# Changing a nanobody at the tryptophan loop of a small metal-binding protein

A lone tryptophan sat in a loop of the target, a small metal-binding protein from unclassified Deltaproteobacteria. A proline and a leucine preceded it, and nearby helices offered both nonpolar and charged side chains.

Target sequence, possibly one domain of the protein: MRKIFFLMTAFSLLILSAQPLWARCAPLIREGRELLGKTQASKADQDKAKGLLEEAQKNLDAGDHGSGVKNANAALDLLKKK

Starting nanobody: QVQLQESGGGLVQAGGSLRLSCAASGNTSSIRYYGWYRQAPGKEREFVAGIGRREIYYADSVKGRFTISRDNAKNTVYLQMNSLKPEDTAVYYCAALAKGETDPYWGQGTQVTVSS

All structures and binding outcomes here were computed, and none was measured experimentally. Residues are numbered sequentially along each chain, not by an antibody scheme.

In the starting model, the binder's Y33 and L97 met target W22, its F47 and Y57 lay against target P20, and its CDR3 ran along the helices. Each mutant was built on and compared with the working design, the best one so far.

## L97G

Binder L97, in CDR3, rested against target W22 and L60. Changing it to glycine greatly reduced predicted binding, and the mutant could not be placed reliably on the target. Removing the side chain probably left a nonpolar gap and loosened the loop.

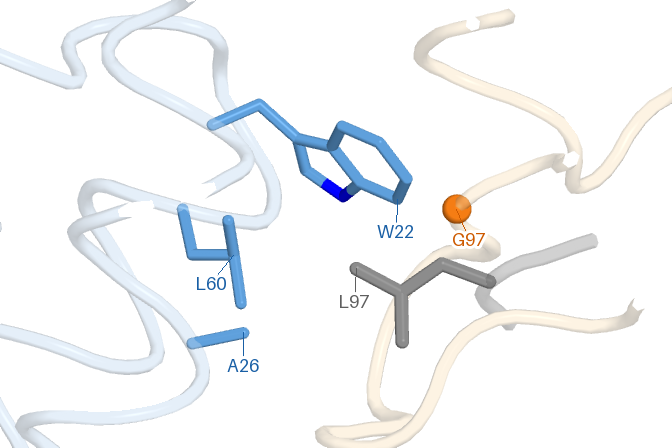
L97G beside target W22, A26 and L60, with the old side chain gray, the new residue orange and the target's residues blue. Each close-up shows one of several predicted models, with close polar atoms joined by dashes; the discussion ignores those that don't recur across predictions.

## G100S

Binder G100, in CDR3, hydrogen-bonded to target D61 through its backbone. Serine was predicted to be an affinity-reducing change, and no dependable pose emerged. The loop may have needed a backbone shape that glycine adopts more easily.

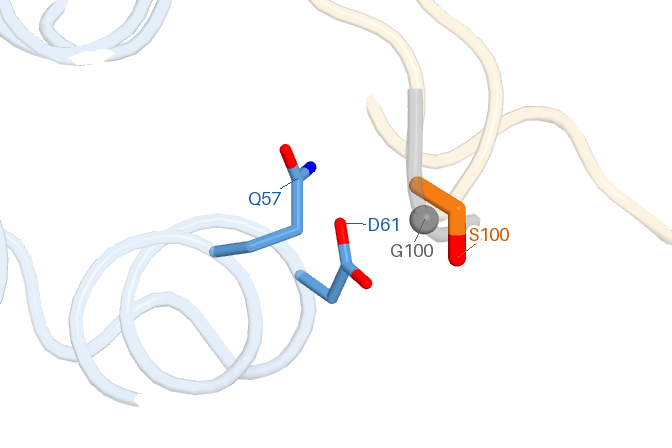
G100S beside target Q57 and D61.

## Y57H

Binder Y57, in CDR2, lay against target P20. Following Y57H, the modelled complex was about equally stable, and the change was not kept. The pose shifted, but histidine still met P20, suggesting that a smaller ring could serve there.

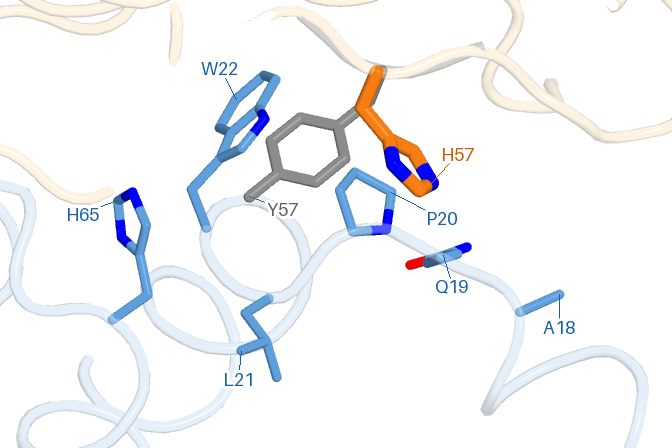
Y57H with target A18 through W22 and H65.

## L97I

Binder L97, the neighbor of target W22 and L60, became isoleucine. The computed effect was weaker binding, with no trustworthy pose. Isoleucine matches leucine in size but branches closer to the backbone, so shape seemed to matter as well as nonpolar bulk.

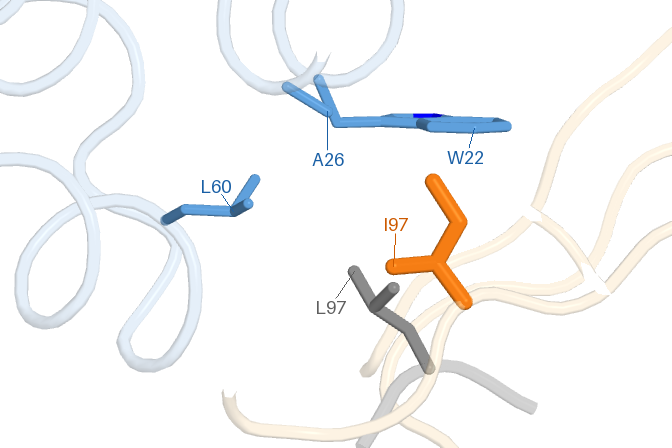
L97I near target W22, A26 and L60.

## Y33V/T102I

Binder Y33, in CDR1, touched target W22, L60 and H65, and hydrogen-bonded to H65 and the L60 backbone. Binder T102, in CDR3, met target A26 and I29. Together, the changes lowered predicted affinity and left the pose uncertain. Valine lacks tyrosine's reach and hydroxyl, a plausible cause, though neither change was isolated.

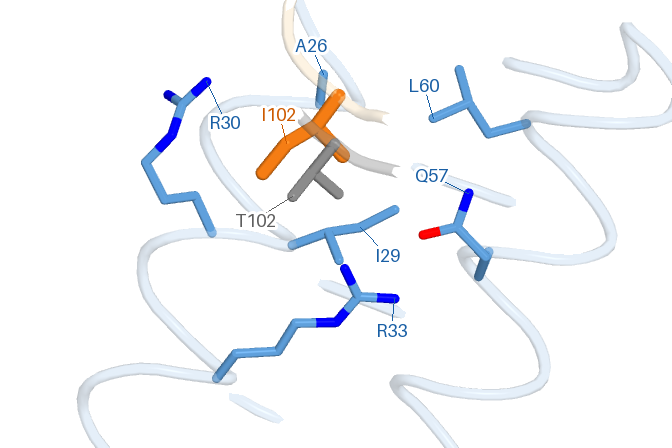
T102I among target A26, I29, R30 and L60.

## R32Y

Binder R32, in CDR1, only grazed target D61. After R32Y, the complex was predicted to be far less stable, and no convincing arrangement was found. The faint original contact did not explain so large a loss.

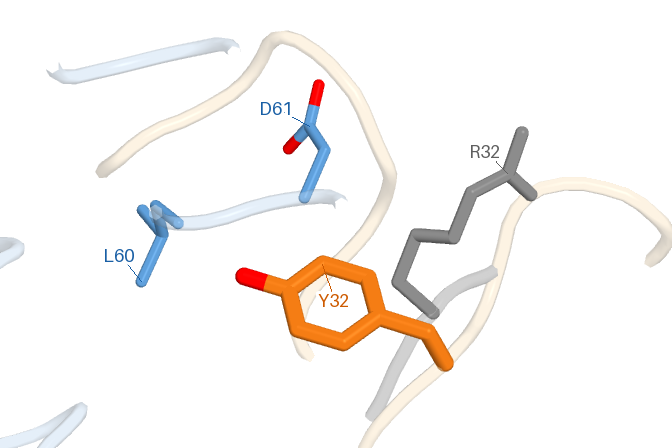
R32Y beside target L60 and D61.

## R32H

The same binder arginine, at the fringe of target D61, became histidine. This did essentially nothing to predicted binding, so arginine stayed. In a shifted pose, histidine met target L60 and D61, and binder F47 reached target W22. Meanwhile, binder Y33 lost its bond to the L60 backbone and binder L97 left W22. Gains and losses may have cancelled.

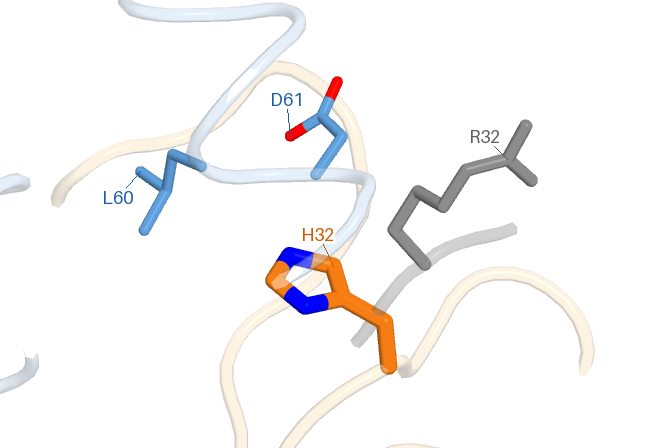
R32H beside target L60 and D61.

## Y33L/K99N

Binder Y33 engaged target W22, L60 and H65, while K99 in CDR3 leaned on target D61. The pair proved strongly affinity-reducing in the prediction, and its placement was unresolved. Losing tyrosine's hydrogen bonds or the positive charge near D61 could have contributed.

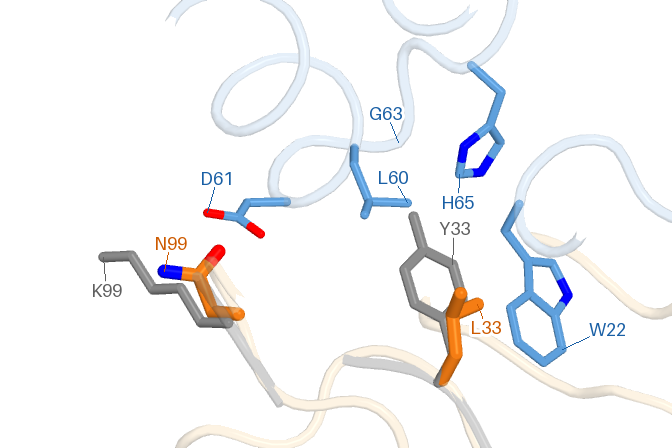
Y33L/K99N laid onto the earlier design's pose, with target W22, L60, D61 and H65.

## E55D

Binder E55, in CDR2, brushed target G63 and H65. With E55D, the computed complex was about as stable as before, and the starting sequence remained the working design. The pose moved and aspartate hydrogen-bonded to H65, so the shorter acid appeared to be an adequate substitute.

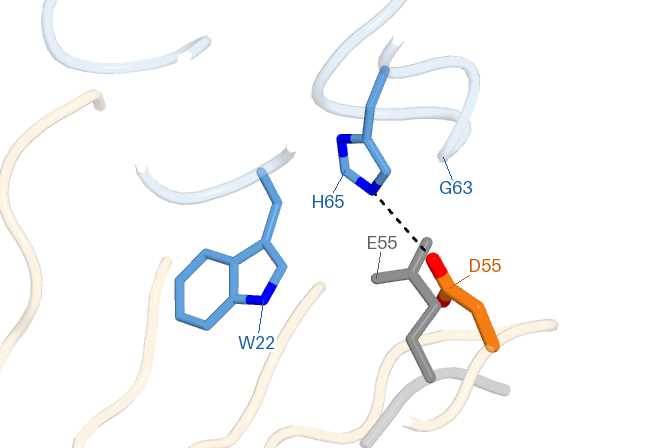
E55D near target W22, G63 and H65.

## T102V

Binder T102 sat against A26 and I29 on a target helix. Valine improved predicted binding, and this mutant became the working design. In an adjusted pose, V102 kept those contacts, reached target R30 and bonded to it through the binder backbone. Trading a hydroxyl for a methyl probably suited this nonpolar patch without adding much bulk.

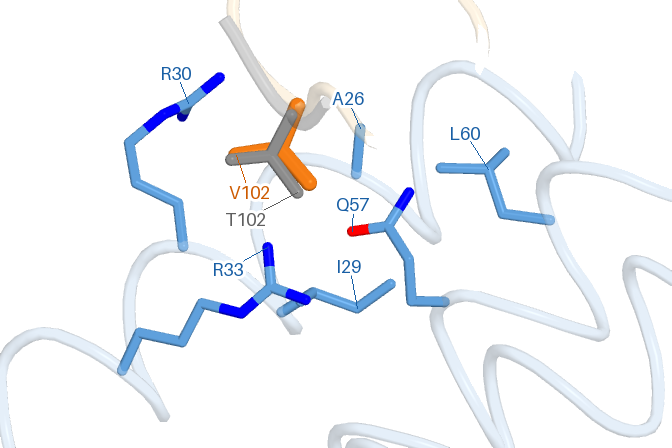
T102V among target A26, I29, R30 and L60.

## Y33M/V102I

Binder Y33 touched target W22, L60 and H65, and binder V102 covered target A26, I29 and R30. The double change reduced expected affinity. Isoleucine kept the same neighbors but lacked the backbone bond to R30. Methionine met W22 and H65 but lost L60 and tyrosine's hydrogen bonds. Either loss could have been responsible.

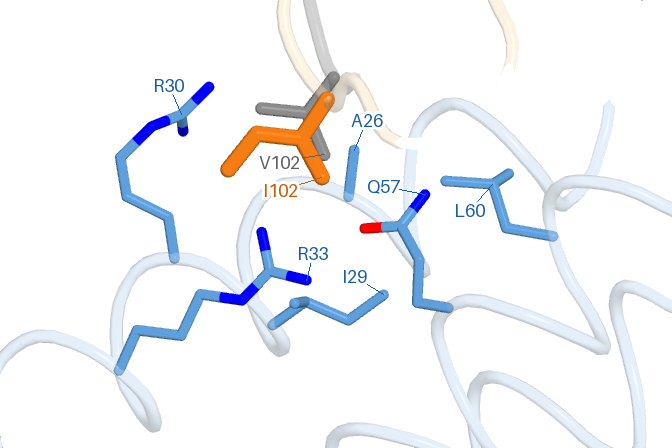
V102I among target A26, I29, R30 and L60.

## Y57I

Binder Y57, resting on target P20, became isoleucine. The resulting complex was predicted to be more stable, and Y57I joined T102V in the working design. Isoleucine met the same proline. It may have fitted more snugly, but the contacts alone did not explain the gain.

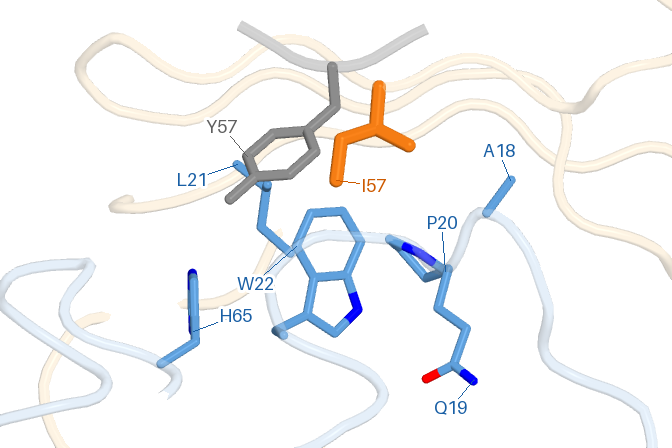
Y57I with target A18 through W22 and H65.

## I57Q/V102Y

Binder I57 touched target P20, and binder V102 lay along target A26, I29 and R30. Changing both weakened modelled binding. Glutamine still met P20, while tyrosine extended to target R33 but lacked the backbone bond to R30. The bulky ring may have displaced CDR3, although glutamine could also have contributed.

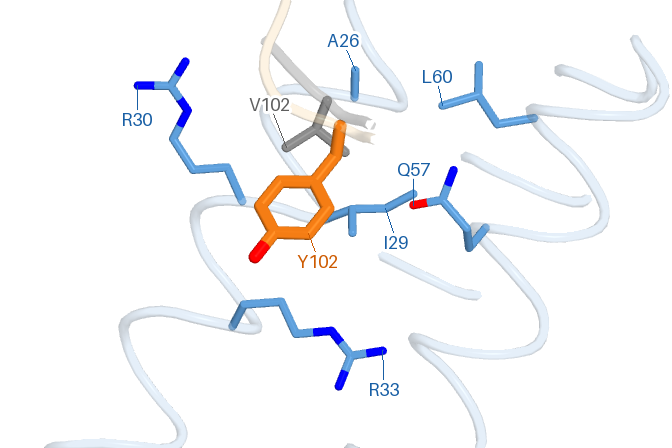
V102Y among target A26, I29, R30 and R33.

## Y33S

Binder Y33 now lay against target W22, L60 and H65, with hydrogen bonds to H65 and the backbones of L60 and G63. Serine was an affinity-lowering change in the model, retaining only a glancing contact with W22. Its hydroxyl was probably on too short a side chain to reach tyrosine's partners.

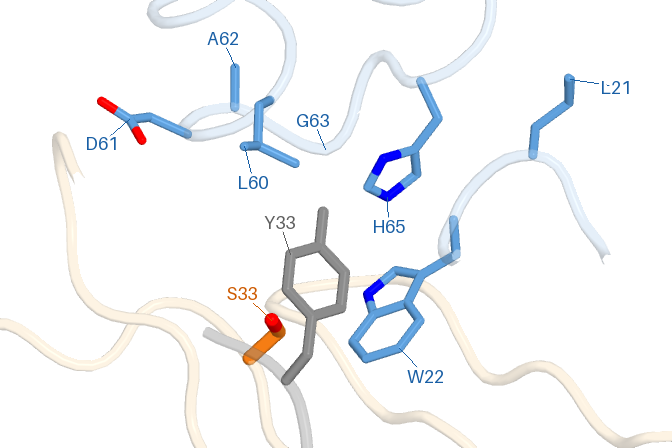
Y33S with target W22, L60, G63 and H65.

## I57N/Y58S

Binder I57 met target P20, while its CDR2 neighbor Y58 had no consistent partner. Following I57N/Y58S, the predicted complex was more stable, and both changes were carried forward. Asparagine hydrogen-bonded to the backbone of target Q19 and touched target L21, while serine skimmed target S17.

Elsewhere in the binder, framework Y37 gained target P20, framework F47 gained target A18, and A95 in CDR3 gained target W22. An amide suits an exposed loop backbone, and the smaller serine may have let the loop settle closer, but their contributions were not separated.

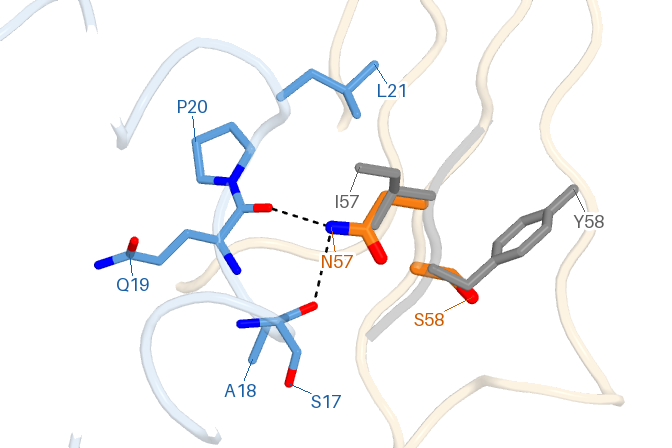
I57N/Y58S along target S17 through L21.

## D103T

Binder D103, in CDR3, formed a salt bridge with target R30. Threonine sharply reduced predicted binding and scarcely reached R30. As the pose shifted, binder R32, Y33 and Y37 lost target D61, L21 and P20, respectively. Binder Y33 gained a bond to target H65, and binder N57 met P20. The charge pair had probably helped hold the whole binder in position.

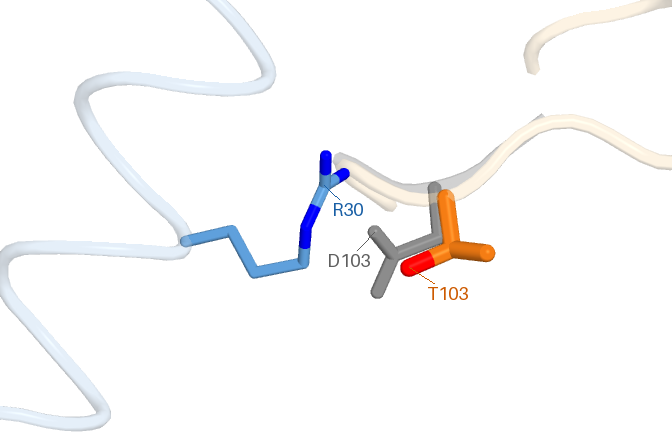
D103T beside target R30, with the old binder laid onto the new pose.

## E55Y

Binder E55 by now touched target L21 and hydrogen-bonded to target H65. E55Y was computed to be a strongly affinity-reducing change. Tyrosine bonded to target W22 and lay against it and H65, while binder Y33 gained a bond to H65. However, the pose moved, and binder R32, Y33 and Y37 again lost target D61, L21 and P20. Accommodating the ring seemed to cost more than its contacts returned.

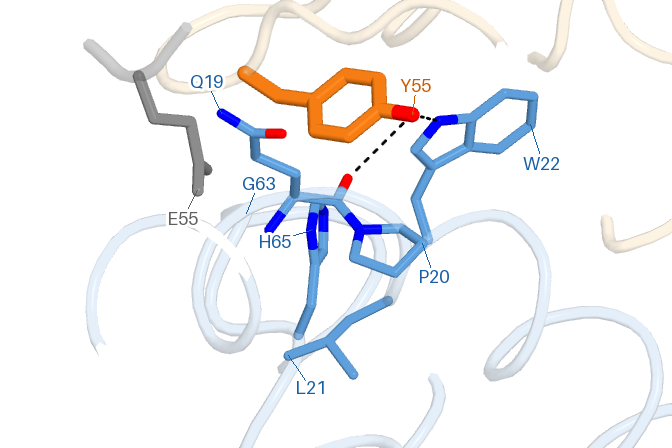
E55Y near target L21, W22 and H65.

## R53K/N57D

Binder R53, in CDR2, made no lasting contact, whereas binder N57 held the target's Q19 backbone and L21. After both changes, the modelled complex was much less stable. Lysine found no steady partner, and aspartate only grazed target P20. Binder Y33 gained bonds to target H65 and the G63 backbone but lost L21, while binder R32 and Y37 lost target D61 and P20. Aspartate lacks asparagine's side-chain hydrogen-bond donor, a likely cause, although R53K could not be excluded.

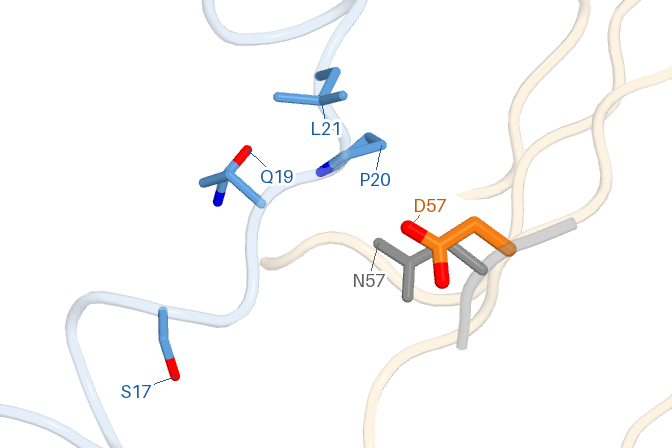
N57D with target S17, Q19, P20 and L21.

## Y33Q

Binder Y33 spanned target L21, W22, L60 and H65 and bonded to the L60 backbone. Glutamine reduced predicted binding, keeping only that bond and the W22 contact. Binder F47 also lost target A18 and Q19, and binder N57 lost its bond to the Q19 backbone. The broad ring apparently supplied something that the hydrogen bond alone could not.

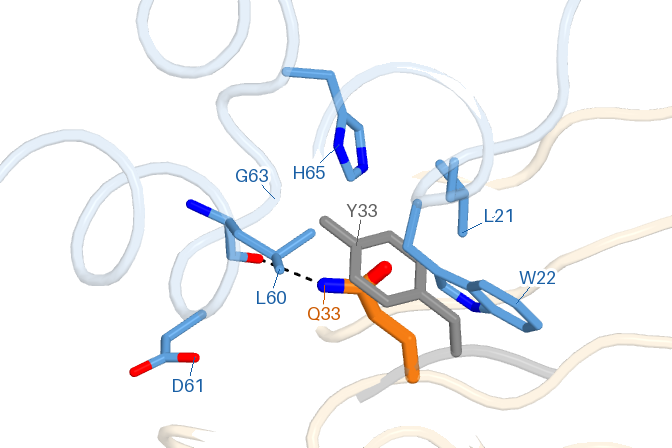
Y33Q with target L21, W22, L60 and H65.

## T102V/Y57N/Y58S, the final design

The best design carried T102V, Y57N (by way of isoleucine) and Y58S. It was predicted to bind far better than the start, and its interface was modelled with confidence.

Final sequence: QVQLQESGGGLVQAGGSLRLSCAASGNTSSIRYYGWYRQAPGKEREFVAGIGRREINSADSVKGRFTISRDNAKNTVYLQMNSLKPEDTAVYYCAALAKGEVDPYWGQGTQVTVSS

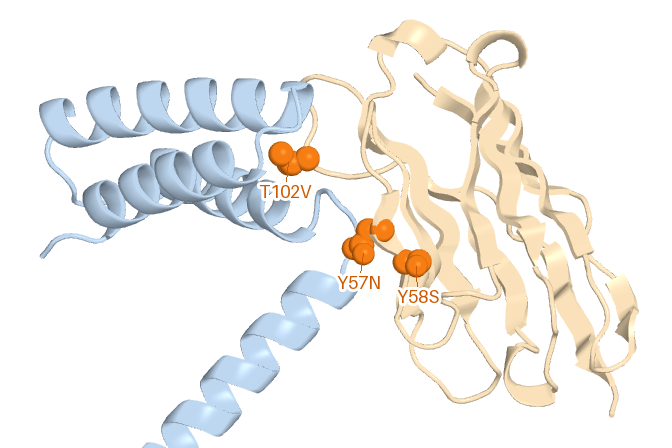
The final complex, with the target pale blue, the binder pale orange and side chains that differ from the start as orange spheres.

## What the predictions favored

At the center, the predictions favored tyrosine at binder position 33, its ring against target L21, W22, L60 and H65 and its hydroxyl available for hydrogen bonding. Leucine at binder position 97 suited target W22 better than glycine or isoleucine did. Binder Y37, F47, A95 and P104 also lined the target loop but were never varied.

Along the helices, the models preferred a CDR3 with glycine at 100 beside target D61, compact nonpolar valine at 102 against target A26 and I29, and aspartate at 103 paired with target R30. In CDR2, they favored an acid at 55 near target H65, and asparagine at 57, bonded to the target's Q19 backbone, together with serine at 58.

The predictions argued most strongly against stripping the binder's side chain at 97, removing its charge at 103, or placing tyrosine at its positions 32 or 55. Larger residues at binder 102, and glutamine or aspartate at binder 57, also fared poorly, though only alongside other changes. New local contacts did not ensure better predicted binding when established ones were lost elsewhere.